Nanobody mutations against an Acinetobacter DUF4377 domain-containing protein

A surface of tyrosines, serines, asparagines and scattered charges is a demanding partner: each polar group that a binder buries loses water and needs a well-placed substitute. This site on a DUF4377 domain-containing protein from Acinetobacter poses that problem across both strands and loops.

Target sequence: MLKQIVALSFSLVITSHLMAQSTAPQAHYETIFMEIAPQKRVCHGIGVTECLQYKKFVFDENGQKIYKNSAWYNLYTPIEGYEHNPTRQATLRIKSYSVKNPPADSSSVRYVLEKQI

Starting nanobody: QVQLQQSGGGLVQAGGSLRLSCAASGRSFSDLAFGWFRQAPGKEREFVGGIKARTGATTYADSVRGRFTISRDDAKATVYLQMNSLKPEDTAVYYCATGEDGPLGIDEGDYEIWGQGTQVTVSS

Predicted starting complex, target first:
């Protein structure tokens, strides 16, 4: 067990694997907000799969949500750092980066979770 | 925010041609995927075809393949639906739609932003 505690202090060494991920995101991004529905739906973008359902919104000057769309939409782009909880709706602040020259079957954006509200 | 403005519909005789336009504004055109949908009276809205603005890659529903062509004009940020060999069954309201997220899909839920609709009527 003490030999495996060296592996737990290796959380600092696991941090060195995170240092390999420390390549900074692109400097240019747009802040966006999404609500994520608890339930996924079947979707047909790259074949049959299950998609998170989202709505985009903005906050007005008084801090009220103004939705850009009234319906739920299929999300194909993963949100890095978000772990979905199917028992509740989530409200997310997201950094959206444009992906230069994405592969033909890949998204033109990259989503990184900034904060779960 | 992307906005879509449609134009080009109307009345045409069977066998004729029309070109619909869908002009995008606000966001980088090359990041968008565009879909065309149609809704005939009393029918559900159906996918017609789509185009990825970056690559020009297209897809079409079987019912229109070989008769309809989707193209783009990057300078005008505009997508076109060229409709040839029109049939009375092509009569519908035609919608363009766009989204920045993901593949060129056939589901309405794949597209966030929709144009206002353009009536196409094909007389026999």
């Amino acid at each position: 067990m003490l030999k495996q505690i060296v592996a737990l202090s290796f959380s600092l060494v696991i941090t060195s694997h995170l240092m390999a991920q420390s390549t900074a995101p692109q400097a240019h991004y747009e802040t966006i907000f999404m609500e994520i529905a608890p339930q996924k739906r079947v979707c047909h973008g790259i074949g049959v799969t299950e998609c998170l359902q989202y709505k985009k919104f903005v906050f007005d000057e008084n801090g009220q949500k103004i939705y850009k769309n009234s319906a739920w939409y299929n999300l194909y782009t993963p949100i890095e750092g978000y772990e979905h909880n199917p028992t509740r709706q989530a409200t997310l602040r997201i950094k959206s980066y444009s992906v230069k020259n994405p592969p033909a079957d890949s998204s033109s954006v990259r989503y990184v979770l900034e904060k779960q509200i | 925010q992307v906005q879509l403005q449609q134009s080009g519909g109307g009345l045409v005789q069977a066998g004729g041609s029309l070109r619909l336009s869908c002009a995008a504004s606000g966001r980088s055109f090359s990041d968008l995927a565009f879909g065309w949908f149609r809704q005939a009276p009393g029918k559900e809205r159906e996918f017609v075809g789509g185009i990825k603005a970056r690559t020009g890659a297209t897809t079409y529903a079987d019912s229109v393949r070989g008769r309809f062509t989707i193209s783009r004009d990057d300078a005008k940020a505009t997508v076109y639906l060229q409709m040839n060999s029109l049939k009375p069954e092509d009569t519908a309201v035609y919608y363009c739609a766009t989204g920045e997220d993901g593949p060129l899909g056939i589901d309405e839920g794949d597209y966030e932003i929709w144009g206002q609709g353009t009536q196409v009527t094909v007389s026999s």

The structures and binding outcomes here are all predictions, with no affinity measurements behind them. Numbering is sequential along each chain rather than by an antibody scheme. Mutations are in the nanobody, and each design is compared with the baseline, the best design so far.

What happens when Y111->F and E112->Y are made together in CDR3? Predicted binding is reduced. In the baseline, Y111 only grazes target Y73, while E112 hydrogen-bonds to target Y54 and N69 (the latter through its backbone) and forms a salt bridge with target K56. The new design has no reliable pose. Losing the charge is a plausible cause, but the two mutations are not separated.

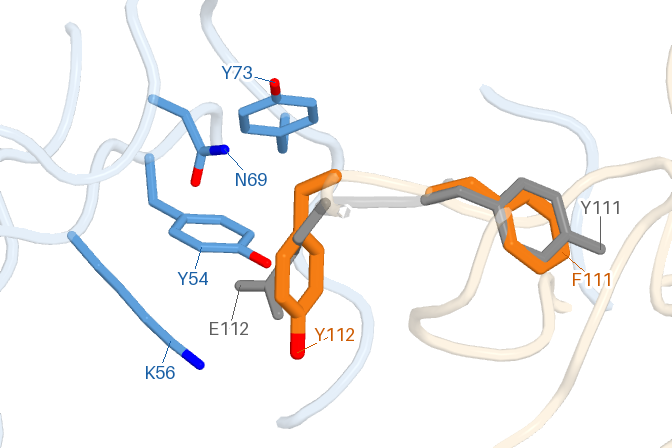
Y111->F and E112->Y overlaid on the baseline pose near target Y54, K56 and Y73, with old side chains gray, new ones orange and target residues blue. Each close-up shows one of several predicted models, with close polar atoms joined by dashes; the text counts only contacts that most of the models share.

How does D110->E in CDR3 fare? It is computed to be unfavorable. D110 hydrogen-bonds to target N74 and Y76 and rests against the latter. Glutamate keeps the charge, yet no dependable pose emerges, suggesting that its extra methylene overshoots these partners.

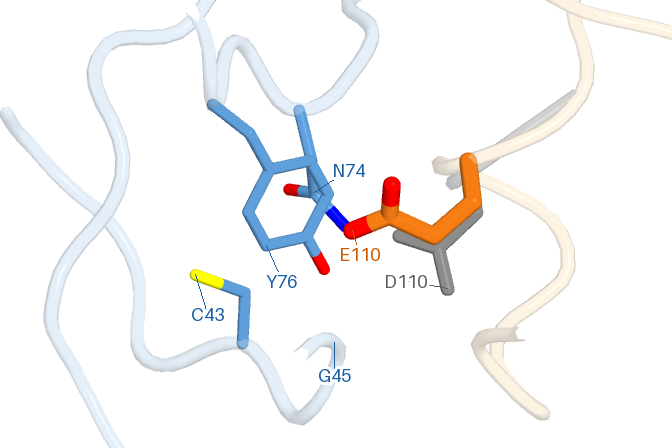
D110->E overlaid on the baseline pose near target N74 and Y76.

What does G102->D in CDR3 do? This design is expected to be a weaker binder. G102 just brushes target S107, and the aspartate version cannot be placed with confidence. The loop may need glycine's small size or backbone freedom.

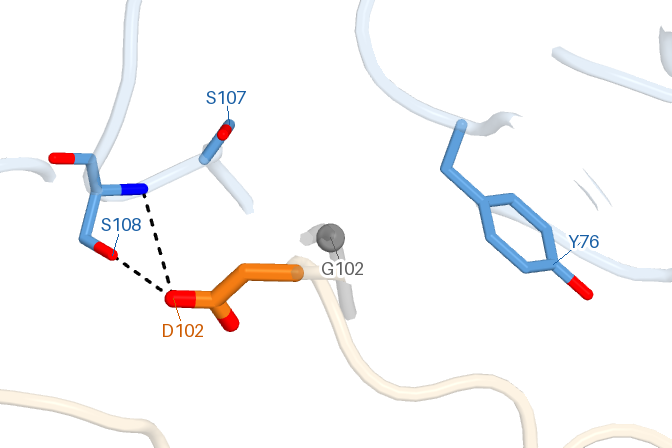
G102->D with target Y76, S107 and S108.

In CDR2, what is the effect of R54->I? Predicted binding is reduced. R54 lies against target P102, whereas isoleucine leaves the pose uncertain. A shorter, branched side chain may be unable to reproduce that contact.

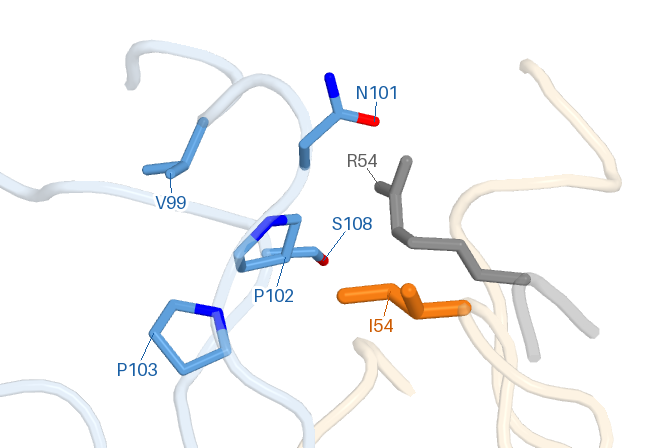
R54->I overlaid on the baseline pose near target P102 and P103.

What about R54->F? It is computed to be unfavorable. Aromatic rings often stack well on proline, but no trustworthy pose shows phenylalanine taking arginine's place against target P102.

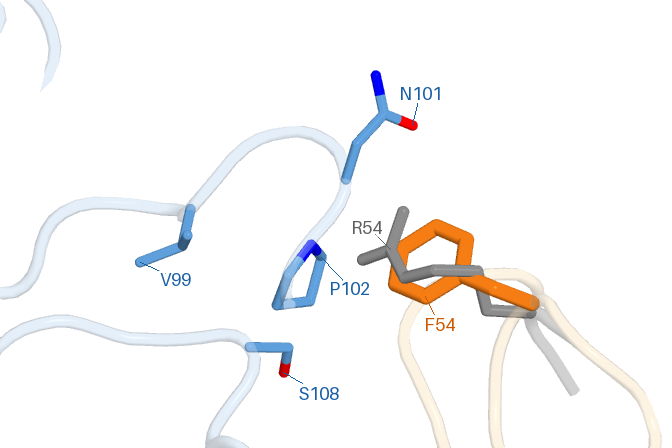
R54->F overlaid on the baseline pose near target V99 and P102.

How does R54->M compare with the baseline? It is expected to be a weaker binder. Methionine is long and flexible, yet the contact with target P102 again gives way to an uncertain pose. All three hydrophobic replacements lose ground, which suggests that arginine's charge or hydrogen bonding matters alongside its packing.

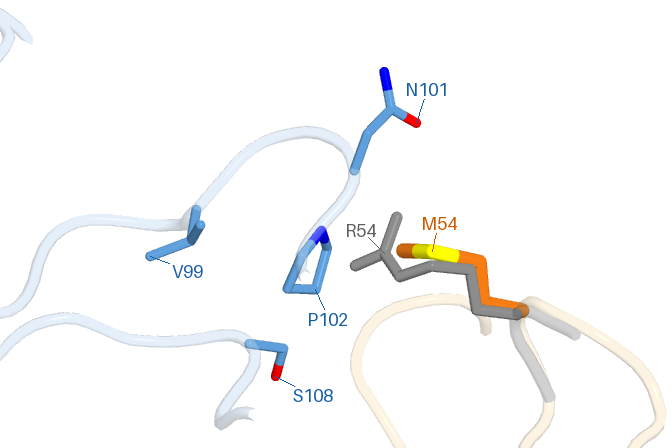
R54->M overlaid on the baseline pose near target N101 and P102.

What follows from E100->P in CDR3? Predicted binding is reduced. E100 forms a salt bridge with target K56, which proline cannot make, and the design finds no convincing pose. Proline also restricts the backbone, so either lost charge or altered loop shape could be responsible.

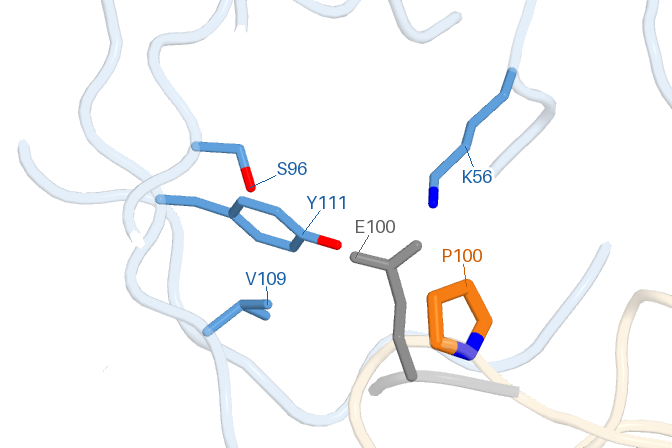
E100->P overlaid on the baseline pose near target K56, S96 and V109.

In CDR1, how does D31->S fare? Predicted binding is improved, and S31 joins the baseline. D31 lightly touches target S98 and S108, and serine keeps only the slight contact with S108. These contacts do not explain the gain, though a small neutral group may cost less to strip of water than a carboxylate.

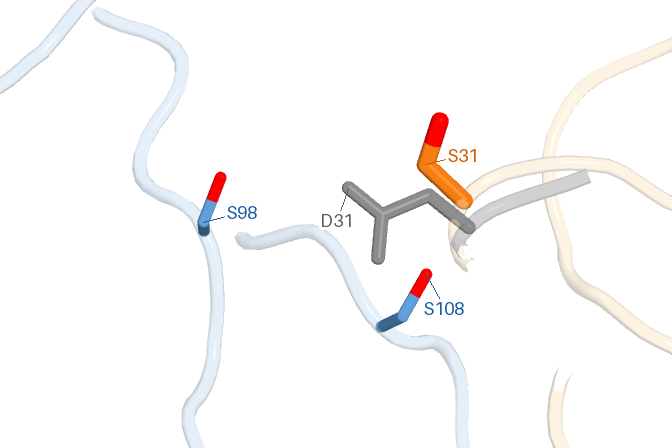
D31->S with target S98 and S108.

What does S28->T, also in CDR1, do? It is computed to be unfavorable, so S28 stays. Neither residue makes a lasting contact with the target, and the interface offers no explanation.

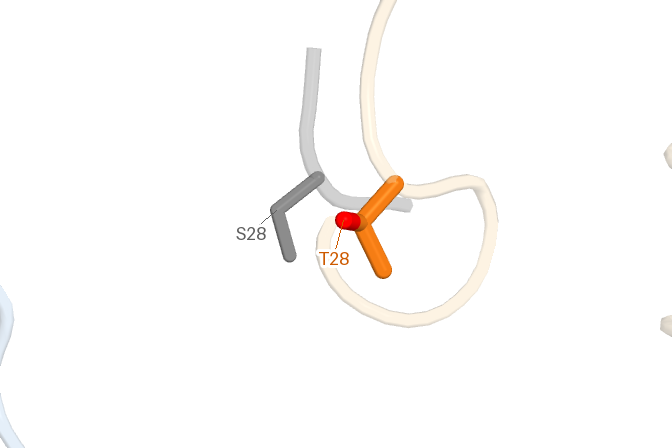
S28->T, with no target residue near enough to draw.

What happens when I106->S and D110->G are combined in CDR3? Predicted binding is greatly reduced. In the baseline, I106 leans on target H44 and D110 hydrogen-bonds to target N74 and Y76. With a hydrophobic side chain and a carboxylate both gone, no reliable pose remains. Either loss could matter, and their shares are unknown.

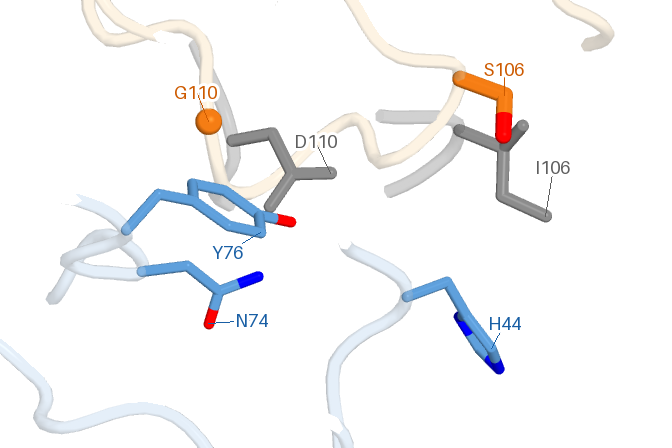
I106->S and D110->G with target H44, N74 and Y76.

How does D101->S in CDR3 turn out? The design is expected to be a weaker binder. D101 sits against target S108 and hydrogen-bonds through its backbone to target S107. Serine could in principle keep that bond, but the pose becomes uncertain, hinting that the aspartate side chain helps position the loop.

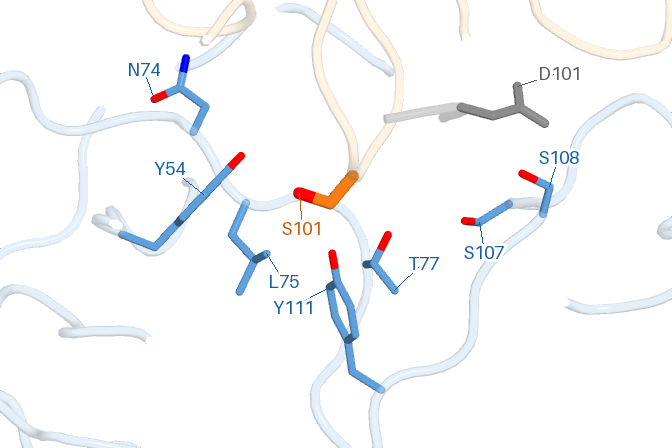
D101->S overlaid on the baseline pose near target T77, S107 and S108.

What is the effect of G109->N in CDR3? The modelled interface improves, and N109 is carried forward with S31. Both glycine and asparagine make a backbone-to-backbone hydrogen bond with target N74, so the contacts leave the gain unexplained. Asparagine may steady the loop while tolerating a glycine-like conformation.

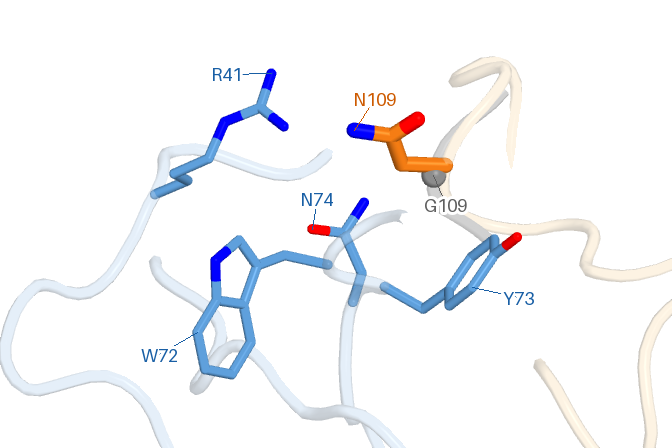
G109->N with target W72, Y73 and N74.

Back in CDR2, what does T55->D do? The modelled interface deteriorates. T55 only skims target A104, while aspartate packs against it. Binder D101 also gains packing on target Y76 and hydrogen bonds to the backbone of target Y76 and T77. However, binder R54 loses a hydrogen bond that it makes in this baseline to the backbone of target S106. That loss, or the cost of burying a charge, may outweigh the added contacts.

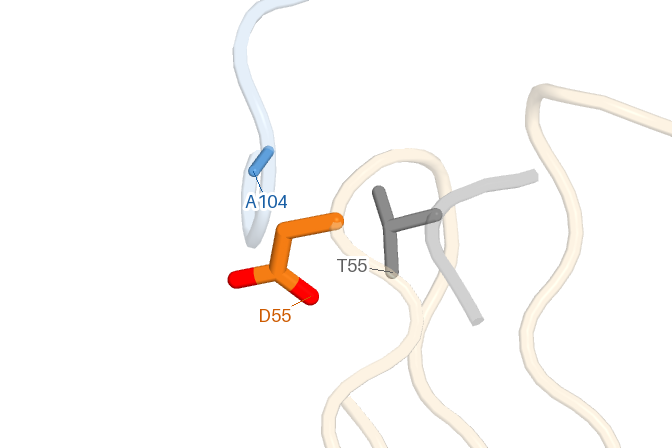
T55->D with target A104.

How does D110->E fare now that S31 and N109 are present? It is computed to be strongly unfavorable. The aspartate's bonds to target N74 and Y76 again give way to an unresolved pose. A loss in both backgrounds supports the idea that side-chain length matters here.

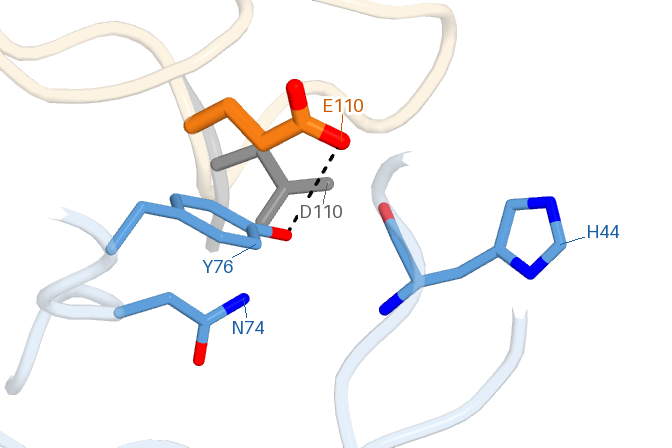
D110->E with target H44, N74 and Y76.

What follows from Y111->N in CDR3? This design is expected to be a much weaker binder. Binder Y111 has only a glancing contact with target Y73, too little to explain why asparagine leaves no credible pose. The ring may instead support the fold of CDR3.

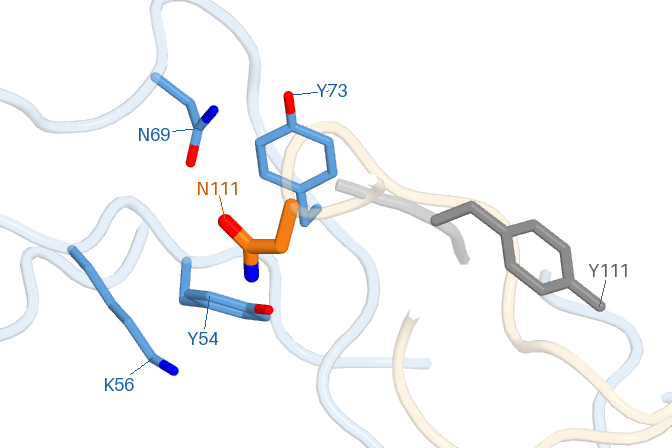
Y111->N overlaid on the baseline pose near target Y54 and Y73.

What happens when P103->L and E112->D are paired in CDR3? Predicted binding is greatly improved, and both mutations enter the baseline. P103 packs against target G45, I46 and Y76, whereas leucine keeps Y76 and trades the others for target S106 and S107. In the outgoing baseline, E112 hydrogen-bonds to target Y54 and rests against Y54 and Y73, but lacks its original links to target K56 and N69. Aspartate keeps the tyrosine contacts and restores both the salt bridge and the backbone hydrogen bond.

The pose also shifts. Binder S31 gains a backbone hydrogen bond to target S108, and binder K52 a salt bridge with target D105. Against this, binder E100 approaches the like charge of target E30, and binder R54 loses hydrogen bonds to the backbone of target P102, P103 and S106. The new seating seems to fit better overall, but neither mutation can be credited alone.

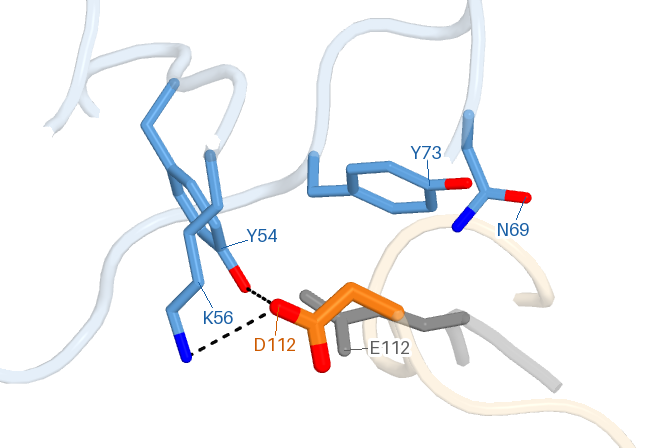
E112->D with target Y54, K56, N69 and Y73.

What does Y111->A do on this baseline? Predicted binding is sharply reduced. The tyrosine still scarcely meets target Y73, yet trimming it to a methyl group leaves no dependable pose. This again points to a structural role within the nanobody.

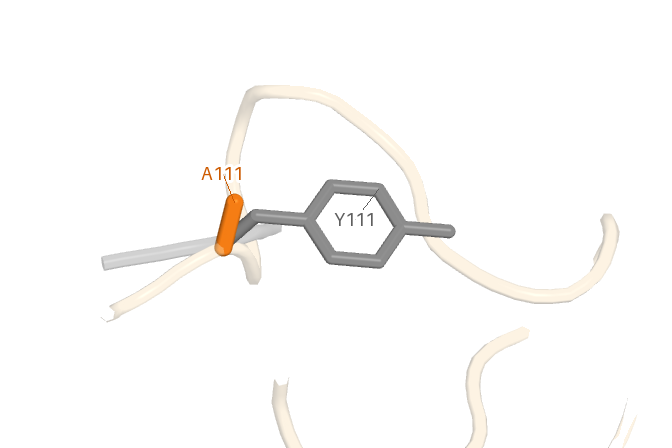
Y111->A overlaid on the baseline pose, with no target residue near enough to draw.

The best design overall carries D31->S, P103->L, G109->N and E112->D, and is expected to be a much stronger binder than the starting nanobody. Its interface is modelled with confidence.

Final nanobody: QVQLQQSGGGLVQAGGSLRLSCAASGRSFSSLAFGWFRQAPGKEREFVGGIKARTGATTYADSVRGRFTISRDDAKATVYLQMNSLKPEDTAVYYCATGEDGLLGIDENDYDIWGQGTQVTVSS

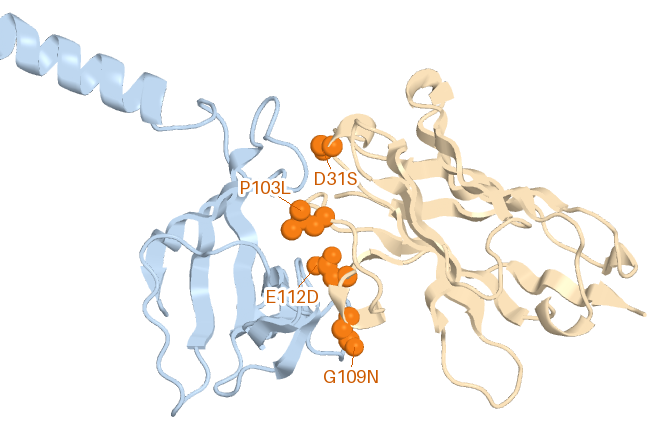
The final complex, with the target pale blue, the binder pale orange and side chains that differ from the start as orange spheres.

The predictions favor an interface carried by an acidic CDR3. Binder D110 engages target N74 and Y76, binder D112 engages target Y54, K56, N69 and Y73, and binder E100 also pairs with target K56. Binder D107 hydrogen-bonds to target H44, while binder D101 and N109 pair backbones with target S108 and N74, respectively. In the final model, N109 also bonds to the backbone of target W72. Leucine at binder position 103, favored together with D112, packs against target Y76, S106 and S107.

Outside CDR3, the models favor a small neutral serine at binder position 31 and arginine at 54 against target P102. Binder K52 and Q1 contact target D105 and K68, respectively, though alternatives are untested. The predictions also favor keeping glycine at binder position 102 and tyrosine at 111, despite their slight contacts. They disfavor lengthening D110, putting proline at 100 or serine at 101, making position 54 hydrophobic, and introducing aspartate at 55 or threonine at 28.